The target is a DUF4406 domain-containing protein from Porphyromonas levii: MKQRIYISGPISGIPFDEAKIRFELAELKLRTAYPNAKMVNPTKHPLPKGMRWEWYMLIDLFLLSFCTHIYQLEGWENSDGAVIEERWSQHMKIKKVLLEPEKSLEKK

The starting binder is a nanobody (VHH): QVQLVESGGGLVQAGGSLRLSCAASRRTESILGMAWFRQAPGKEREFVAKIGKYALKGTYGDSVKGRFTISRDKGKNTVYLQMDSLKPEDTAVYYCAAHTSGFRYYYESDYAYWGQGTQVTVSS

Folding the sequences together gives this model.
């Protein structure tokens, strides 16, 4: 089975370097758990500055549409882009990935 | 090009409640997020709450968590701030702010539009 995992979470509304680090850490954990899966990390796409937010979303939804799985970072419910991606993934029947936490963190 | 109109400020006793409203007019731009900030005399402007256009949850400053609730009217660019269990330290001018579509990778709080502010005074 060829898995393509899209990483979803807050990007707009936090410092980009912080977002990039969080996405890269998630990518590393996913590669450990799914060593043969292809990773789609939207923070790695060098897009021009000053584009309308809707164009960034269009590109990201296009990439998500070819993925088999979505992994949602903490805080996705506060992010407009991640909420749209969640809704699109439900429509497209894209499966959620849940990684087992290294520590016992309770999150509701 | 976006005008923000705040309302609902006033004088209230400690323990009381107020509801602030902020309506955005001339919606020729895509408003992605709306927020409330406040500034007390002699203090720096403080983040209070924000909510995105599509987000499921609002985000709150530590000093107001559990007491304040931000919400957004469906189909309108109107945001509300329900302020419960008010304390004298909540006394400030409250500002509505909005940001439009922008630089996805670089900014956490780039609010382009600000209201004139509404005074909230909480007496002991």
């Amino acid at each position: 089975m060829k898995q393509r995992i899209y990483i979803s979470g807050p990007i707009s509304g936090i410092p980009f370097d912080e977002a990039k680090i969080r996405f890269e850490l998630a990518e590393l954990k996913l590669r450990t758990a799914y060593p043969n899966a292809k990773m789609v990390n939207p923070t790695k796409h060098p897009l021009p500055k000053g584009m309308r937010w809707e164009w960034y979303m269009l590109i990201d939804l296009f990439l998500l549409s070819f993925c088999t799985h979505i992994y949602q970072l903490e805080g996705w419910e506060n992010s407009d882009g991640a909420v749209i991606e969640e809704r699109w993934s439900q429509h497209m029947k894209i499966k959620k990935v849940l990684l087992e936490p290294e520590k016992s963190l309770e999150k509701k | 090009q976006v005008q923000l109109v705040e309302s609902g400020g006033g004088l209230v006793q400690a323990g009381g409640s107020l509801r602030l409203s902020c309506a955005a007019s001339r919606r020729t731009e895509s408003i992605l997020g709306m927020a409330w900030f406040r500034q007390a005399p002699g203090k720096e402007r403080e983040f209070v709450a924000k909510i995105g256009k599509y987000a499921l949850k609002g985000t709150y400053g530590d000093s107001v968590k559990g007491r304040f609730t931000i919400s957004r009217d469906k189909g309108k660019n109107t945001v509300y701030l329900q302020m419960d269990s008010l304390k004298p330290e909540d006394t400030a001018v409250y500002y509505c702010a909005a940001h439009t579509s922008g630089f996805r990778y670089y900014y956490e709080s780039d609010y382009a539009y600000w209201g004139q502010g509404t005074q909230v005074t909480v007496s002991s």

The nanobody's CDR2 loop lies along a largely helical stretch of the target, from W76 to I84, and its backbone hydrogen-bonds to the target's E77, N78 and D80. CDR1 rests on the target's W53, while CDR3 reaches I11, F16, Y56 and D60 of the target. Each chain is numbered sequentially, without an antibody numbering scheme. All structures and binding effects described here are computed, not measured.

The first mutant combines K53->R and L56->Y in CDR2 with G102->R in CDR3, and it outperforms the starting nanobody in silico. Residue 53 keeps its backbone hydrogen bond to the target's D80. The tyrosine packs on the target's W76, E77 and V83 as leucine does, and adds a hydrogen bond to E86, while the new R102 only grazes the target. Elsewhere, the binder's S101 gains hydrogen bonds to the target's W53 and E54, and its R104 now packs on W53. No single mutation can be credited, and all three pass into the parent sequence, the best design so far.

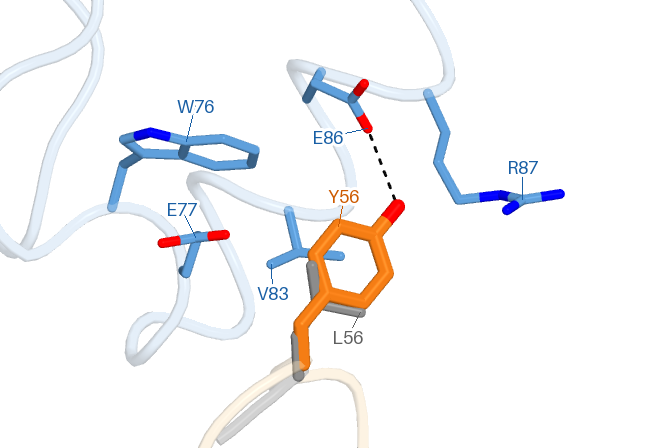
The L56->Y mutation beside W76, E77, V83, E86 and R87, with the old side chain in gray, the new one in orange and target residues in blue. These views use one predicted model apiece and draw its polar contacts as dashes; some don't hold up in repeat predictions, and the text doesn't count them.

G58->Q in CDR2 is predicted to be severely damaging. The glycine hydrogen-bonds through its backbone to the target's N78, whereas the mutant cannot be placed on the target with confidence. Glycine may be needed for a close approach, or for a backbone conformation that other residues adopt poorly.

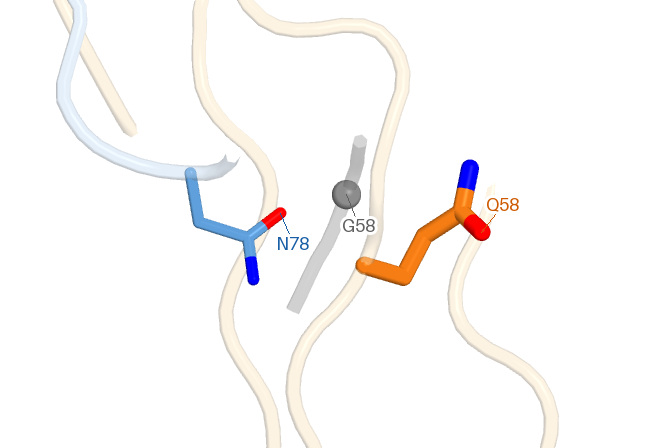
The G58->Q mutation and the target's N78.

With Y54->P in CDR2, predicted affinity decreases sharply. The tyrosine packs on the target's W53, D80 and I84 and makes a backbone hydrogen bond to D80, but no reliable complex emerges with proline. Proline lacks both the aromatic ring and the backbone NH, and either loss could matter.

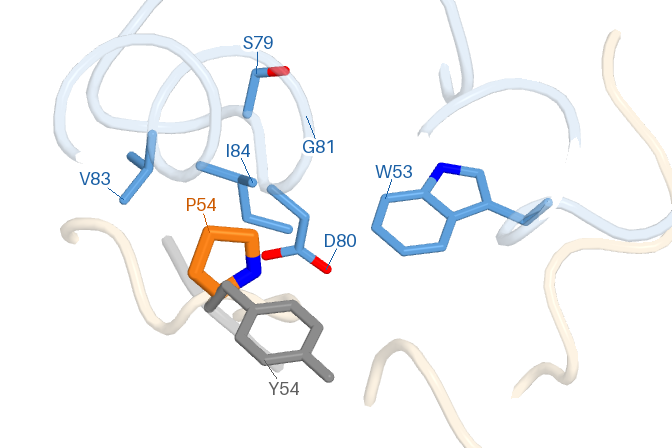
Y54->P laid onto the parent's pose, near the target's W53, D80, V83 and I84.

Y54->R also underperforms badly in silico, again with no dependable binding mode. Arginine retains the backbone NH and might seem a good partner for the target's D80. Taken with the proline result, this suggests that the ring's packing matters and that a complementary charge cannot replace it.

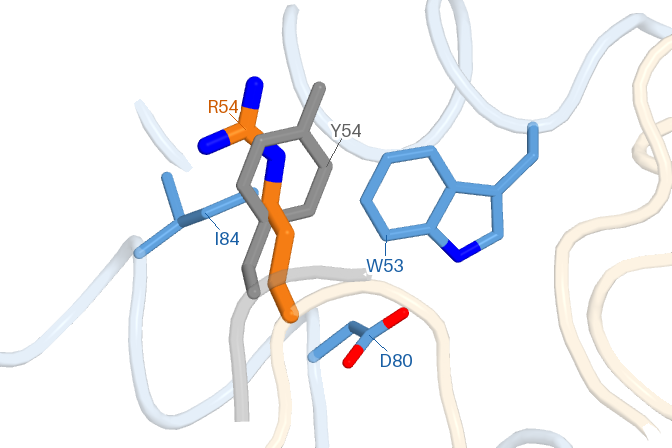
The Y54->R mutation with the target's W53, D80 and I84.

Together, S30->A in CDR1, G52->L in CDR2 and R102->Y in CDR3 are predicted to be highly damaging. In the parent sequence these residues only brush the target, at E54, at D80, and at G50 and R52, respectively. The mutant's placement is uncertain. Leucine could crowd the base of CDR2, but the three effects cannot be separated.

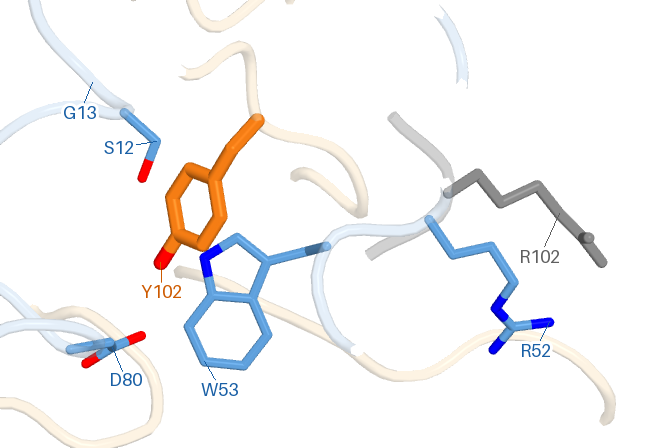
R102->Y laid onto the parent's pose, with the target's S12, G13, R52, W53 and D80.

S101->N in CDR3 is predicted to be tolerated, with essentially no change. The serine hydrogen-bonds to the target's E54 and, backbone to backbone, to W53, while asparagine finds no lasting partner. The pose shifts, and the binder's L32, Y54 and R104 all lose their packing on W53. These contacts thus appear dispensable, but with no gain the parent sequence keeps serine.

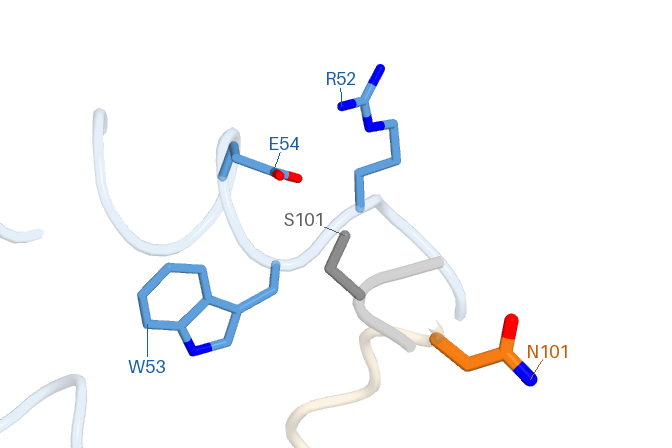
The S101->N mutation next to the target's R52, W53 and E54.

Predicted affinity falls steeply with A55->T in CDR2. The alanine packs on the target's N78 and hydrogen-bonds through its backbone to D80, and the mutant yields no trustworthy pose. A branched side chain may be too bulky where the loop runs so close to the target.

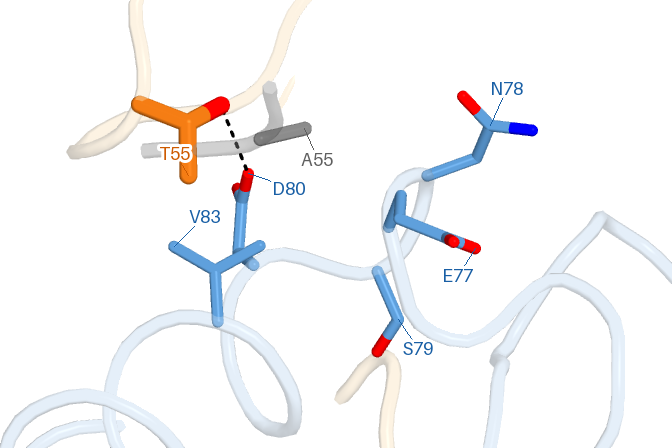
The A55->T mutation and target residues E77, N78, S79, D80 and V83.

The smaller replacement, A55->G, underperforms by a wide margin in silico and likewise leaves the binding mode unresolved. Glycine removes the methyl group that rests on the target's N78 and makes the backbone more flexible. Since both enlarging and trimming it are costly, alanine probably provides a close steric fit.

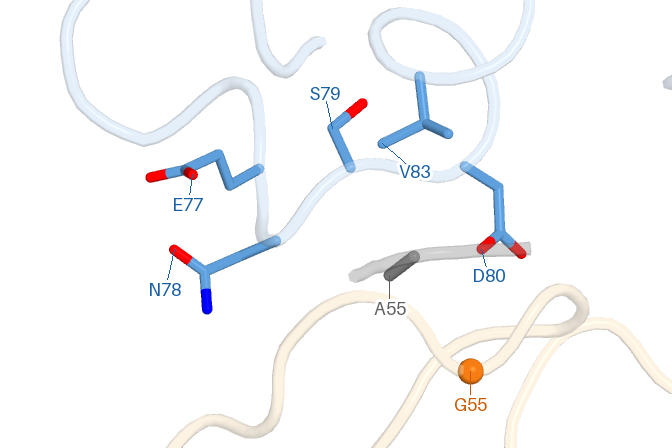
A55->G laid onto the parent's pose, beside target residues E77 to D80 and V83.

L32->K in CDR1 is predicted to be advantageous. Leucine packs on the target's W53, whereas lysine forms a salt bridge with the neighboring E54. The binder's Y54 also loses its contact with W53, and its S101 loses the hydrogen bonds to W53 and E54. The charge pair appears to be worth more than the contacts given up, and K32 joins the parent sequence.

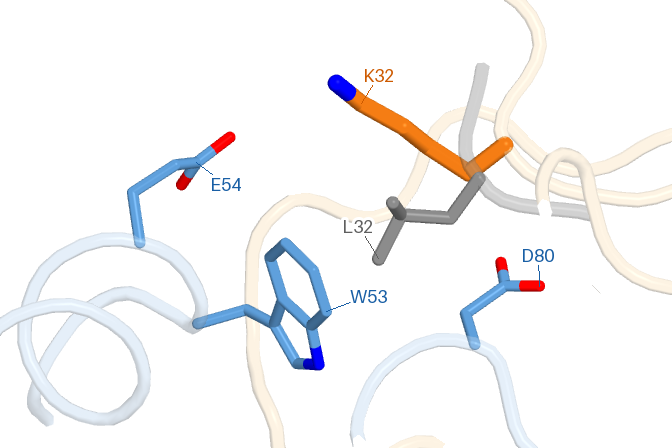
The L32->K mutation with the target's W53, E54 and D80.

The CDR3 mutant F103->W underperforms this new parent sequence in silico. Phenylalanine lightly touches the target's G50, M51 and W53, while tryptophan packs more fully on G50, M51 and R52. More contact is evidently not always better, and the contacts alone do not explain the decline.

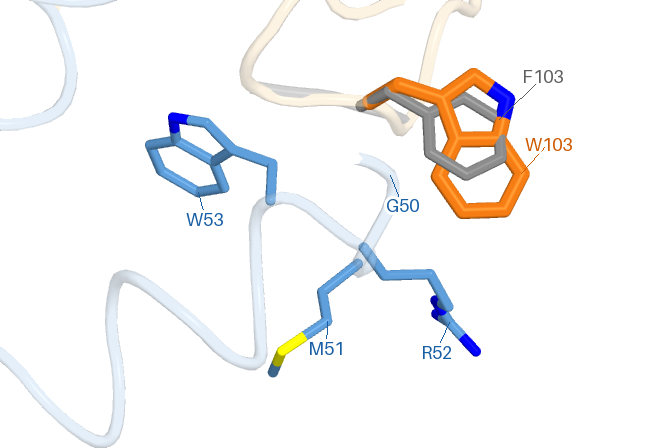
The F103->W mutation against target residues G50, M51, R52 and W53.

A large decrease in predicted affinity follows Y106->R in CDR3. In the current parent sequence the tyrosine packs on S12 and G13 in a target loop, but arginine makes no persistent contact. A flat ring can lie on such small residues, which a flexible, charged side chain presumably does less well.

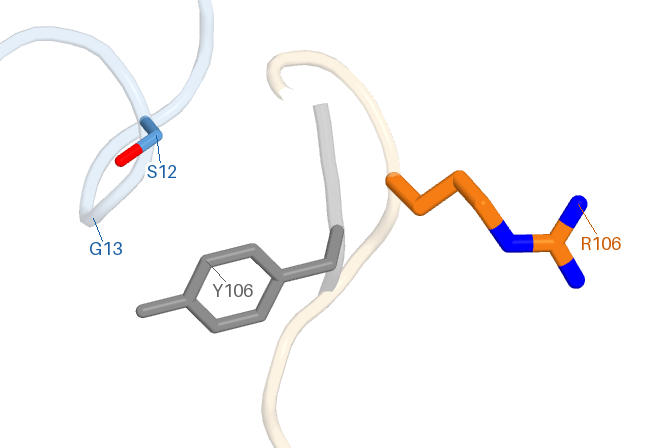
The Y106->R mutation by the target's S12 and G13.

The CDR2 triple mutant R53->M, Y56->W and G58->L is predicted to be severely damaging. The original residues hydrogen-bond through their backbones to the target's D80, E77 and N78, respectively, and the tyrosine also packs on W76 and V83 and hydrogen-bonds to E86 and R87. The mutant has no credible pose. Losing G58 could suffice, judging from the glutamine mutant, so the other two mutations cannot be assessed.

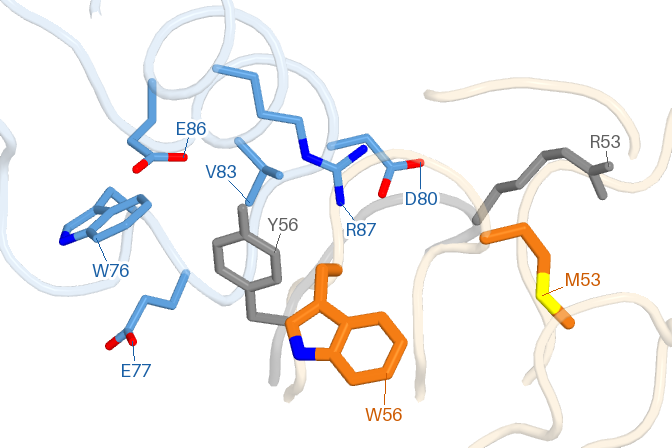
Y56->W and R53->M laid onto the parent's pose, with the target's W76, E77, D80, V83, E86 and R87.

Restoring the starting residue with Y56->L leaves predicted affinity about the same. Leucine gives up the hydrogen bonds to the target's E86 and R87 but preserves the packing on W76, E77 and V83 and the backbone bond to E77. The binder's Y107 also gains packing on the target's P15. The hydroxyl seems to add little in this background, although tyrosine stays in the parent sequence.

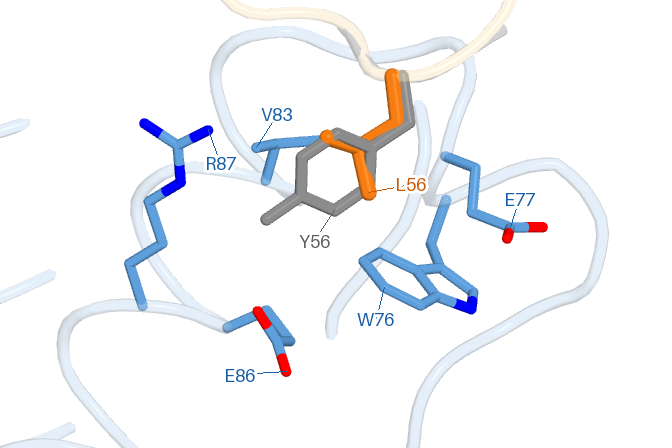
The Y56->L mutation among the target's W76, E77, V83, E86 and R87.

Y56->S performs far worse than the parent sequence in silico. Serine keeps the backbone bond to the target's E77 and adds a side-chain hydrogen bond to that residue's backbone, but the packing on W76, E77 and V83 disappears. Hydrophobic bulk, which tyrosine and leucine share, is the likely requirement.

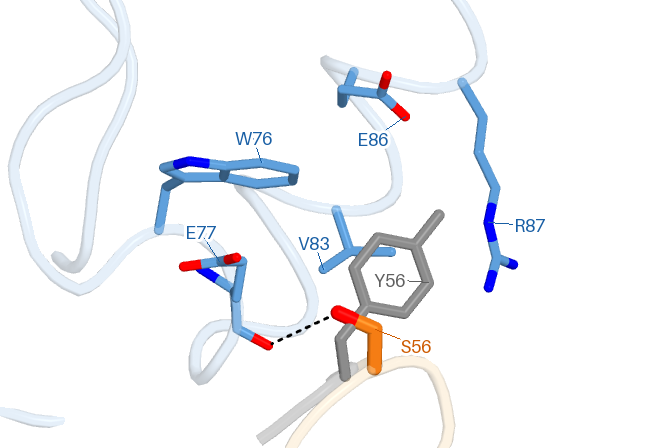
The Y56->S mutation with the target's W76, E77, V83, E86 and R87.

F103->G is predicted to be strongly damaging. In place of the ring's glancing contacts, glycine makes a backbone hydrogen bond to the target's M51, and the binder's K32 gains packing on the target's W53. These gains do not account for the result. With tryptophan also disfavored, phenylalanine may be the size that best supports the shape of CDR3.

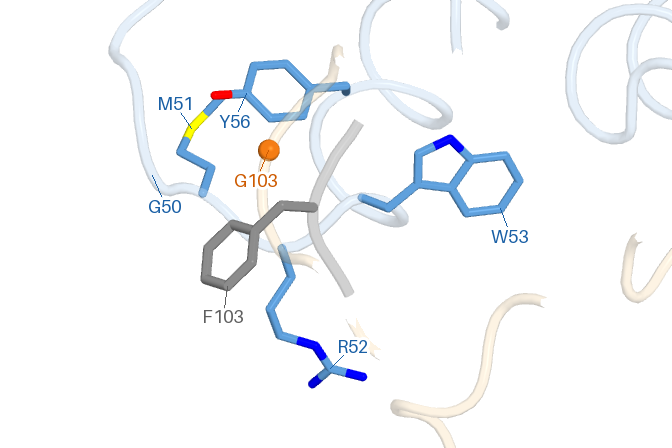
The F103->G mutation near the target's G50, M51, R52, W53 and Y56.

Predicted affinity increases with Y107->D in CDR3. The tyrosine only skims the target's I14 and P15, and aspartate has no stable contact with the target. Direct contacts therefore offer no explanation, though an effect on loop conformation or overall charge is possible. D107 is carried into the parent sequence.

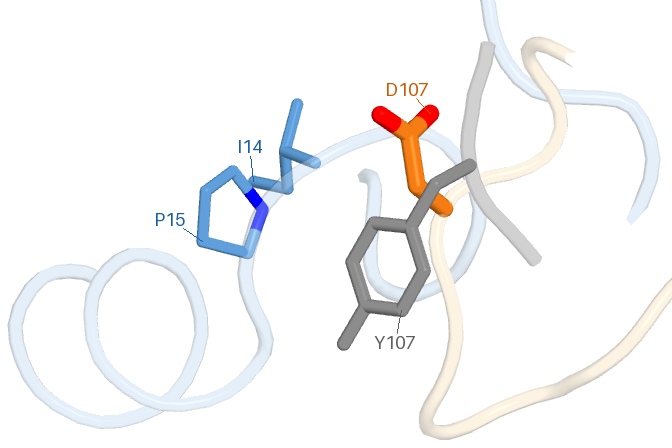
The Y107->D mutation and the target's I14 and P15.

R104->Y in CDR3 underperforms heavily in silico. The arginine packs on the target's I11 and Y56, hydrogen-bonds to the backbone of P42 and forms a salt bridge with D60. Tyrosine instead packs on the target's P15 and makes a backbone bond to S12. Its neighbors rearrange as well: the binder's F103 and Y105 gain contacts with S12 and G13, while R102 loses its packing on D80 and Y105 leaves F16 and K49. Arginine's reach and charge seem to hold the loop in position.

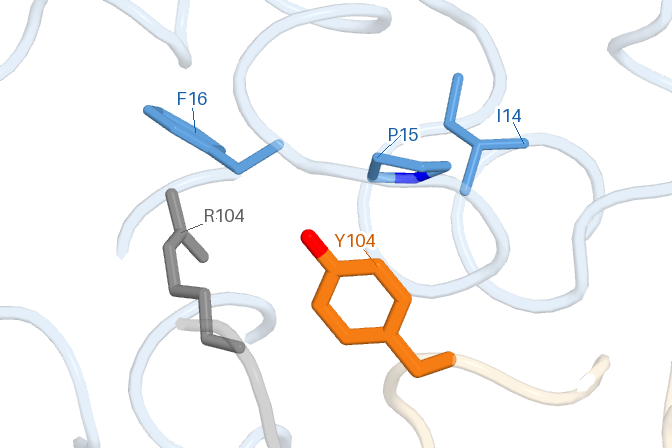
R104->Y, with the old binder laid onto the new pose, near the target's I14, P15 and F16.

For R102->P, the decrease in predicted affinity is large. Although marginal when first introduced, the arginine in the current parent sequence packs on the target's W53 and D80 and forms a salt bridge with D80. Proline keeps only the W53 contact. The binder's F103 gains packing on W53, and its Y105 loses the target's K49. The lost charge pair and proline's constraint on the backbone may both contribute.

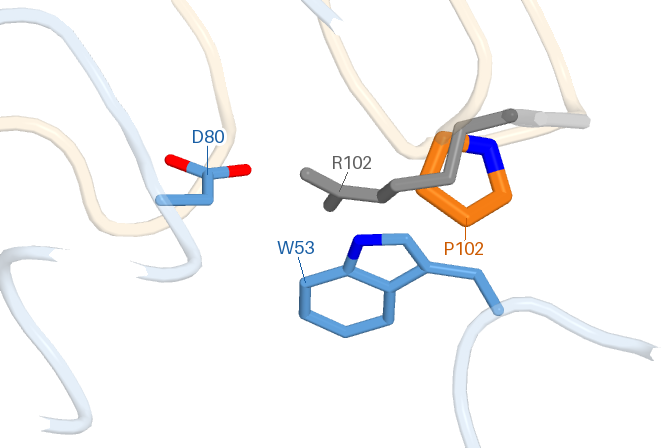
The R102->P mutation with the target's W53 and D80.

The best design carries L32->K, K53->R, L56->Y, G102->R and Y107->D. It far outperforms the starting nanobody in silico, and its interface is predicted with confidence. Its sequence is: QVQLVESGGGLVQAGGSLRLSCAASRRTESIKGMAWFRQAPGKEREFVAKIGRYAYKGTYGDSVKGRFTISRDKGKNTVYLQMDSLKPEDTAVYYCAAHTSRFRYYDESDYAYWGQGTQVTVSS

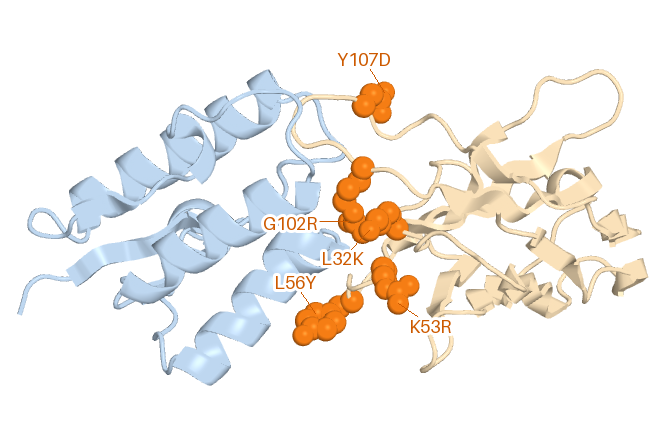
The final complex, with the target in pale blue, the binder in pale orange and side chains that differ from the start as orange spheres.

For this target, the predictions favor a CDR2 whose backbone fits closely against the target's E77, N78 and D80. In the binder, that means tyrosine at 54 to pack on the target's D80 and I84, alanine at 55, glycine at 58, and a substantial hydrophobic side chain at 56, tyrosine or leucine, to cover the target's W76 and V83. They also favor positive charges that reach the target's acidic residues: the binder's K32 to E54, R102 to D80 and R104 to D60, alongside the untested K57 to E77. In the rest of CDR3, phenylalanine is preferred at 103, tyrosine at 106 and aspartate at 107, while 101 accepts serine or asparagine.

The changes predicted to be worth avoiding are resizing the binder's A55 or F103, enlarging G58, shrinking residue 56 to serine, putting proline at 54 or 102, and exchanging ring for charge, or the reverse, at 54, 104 or 106.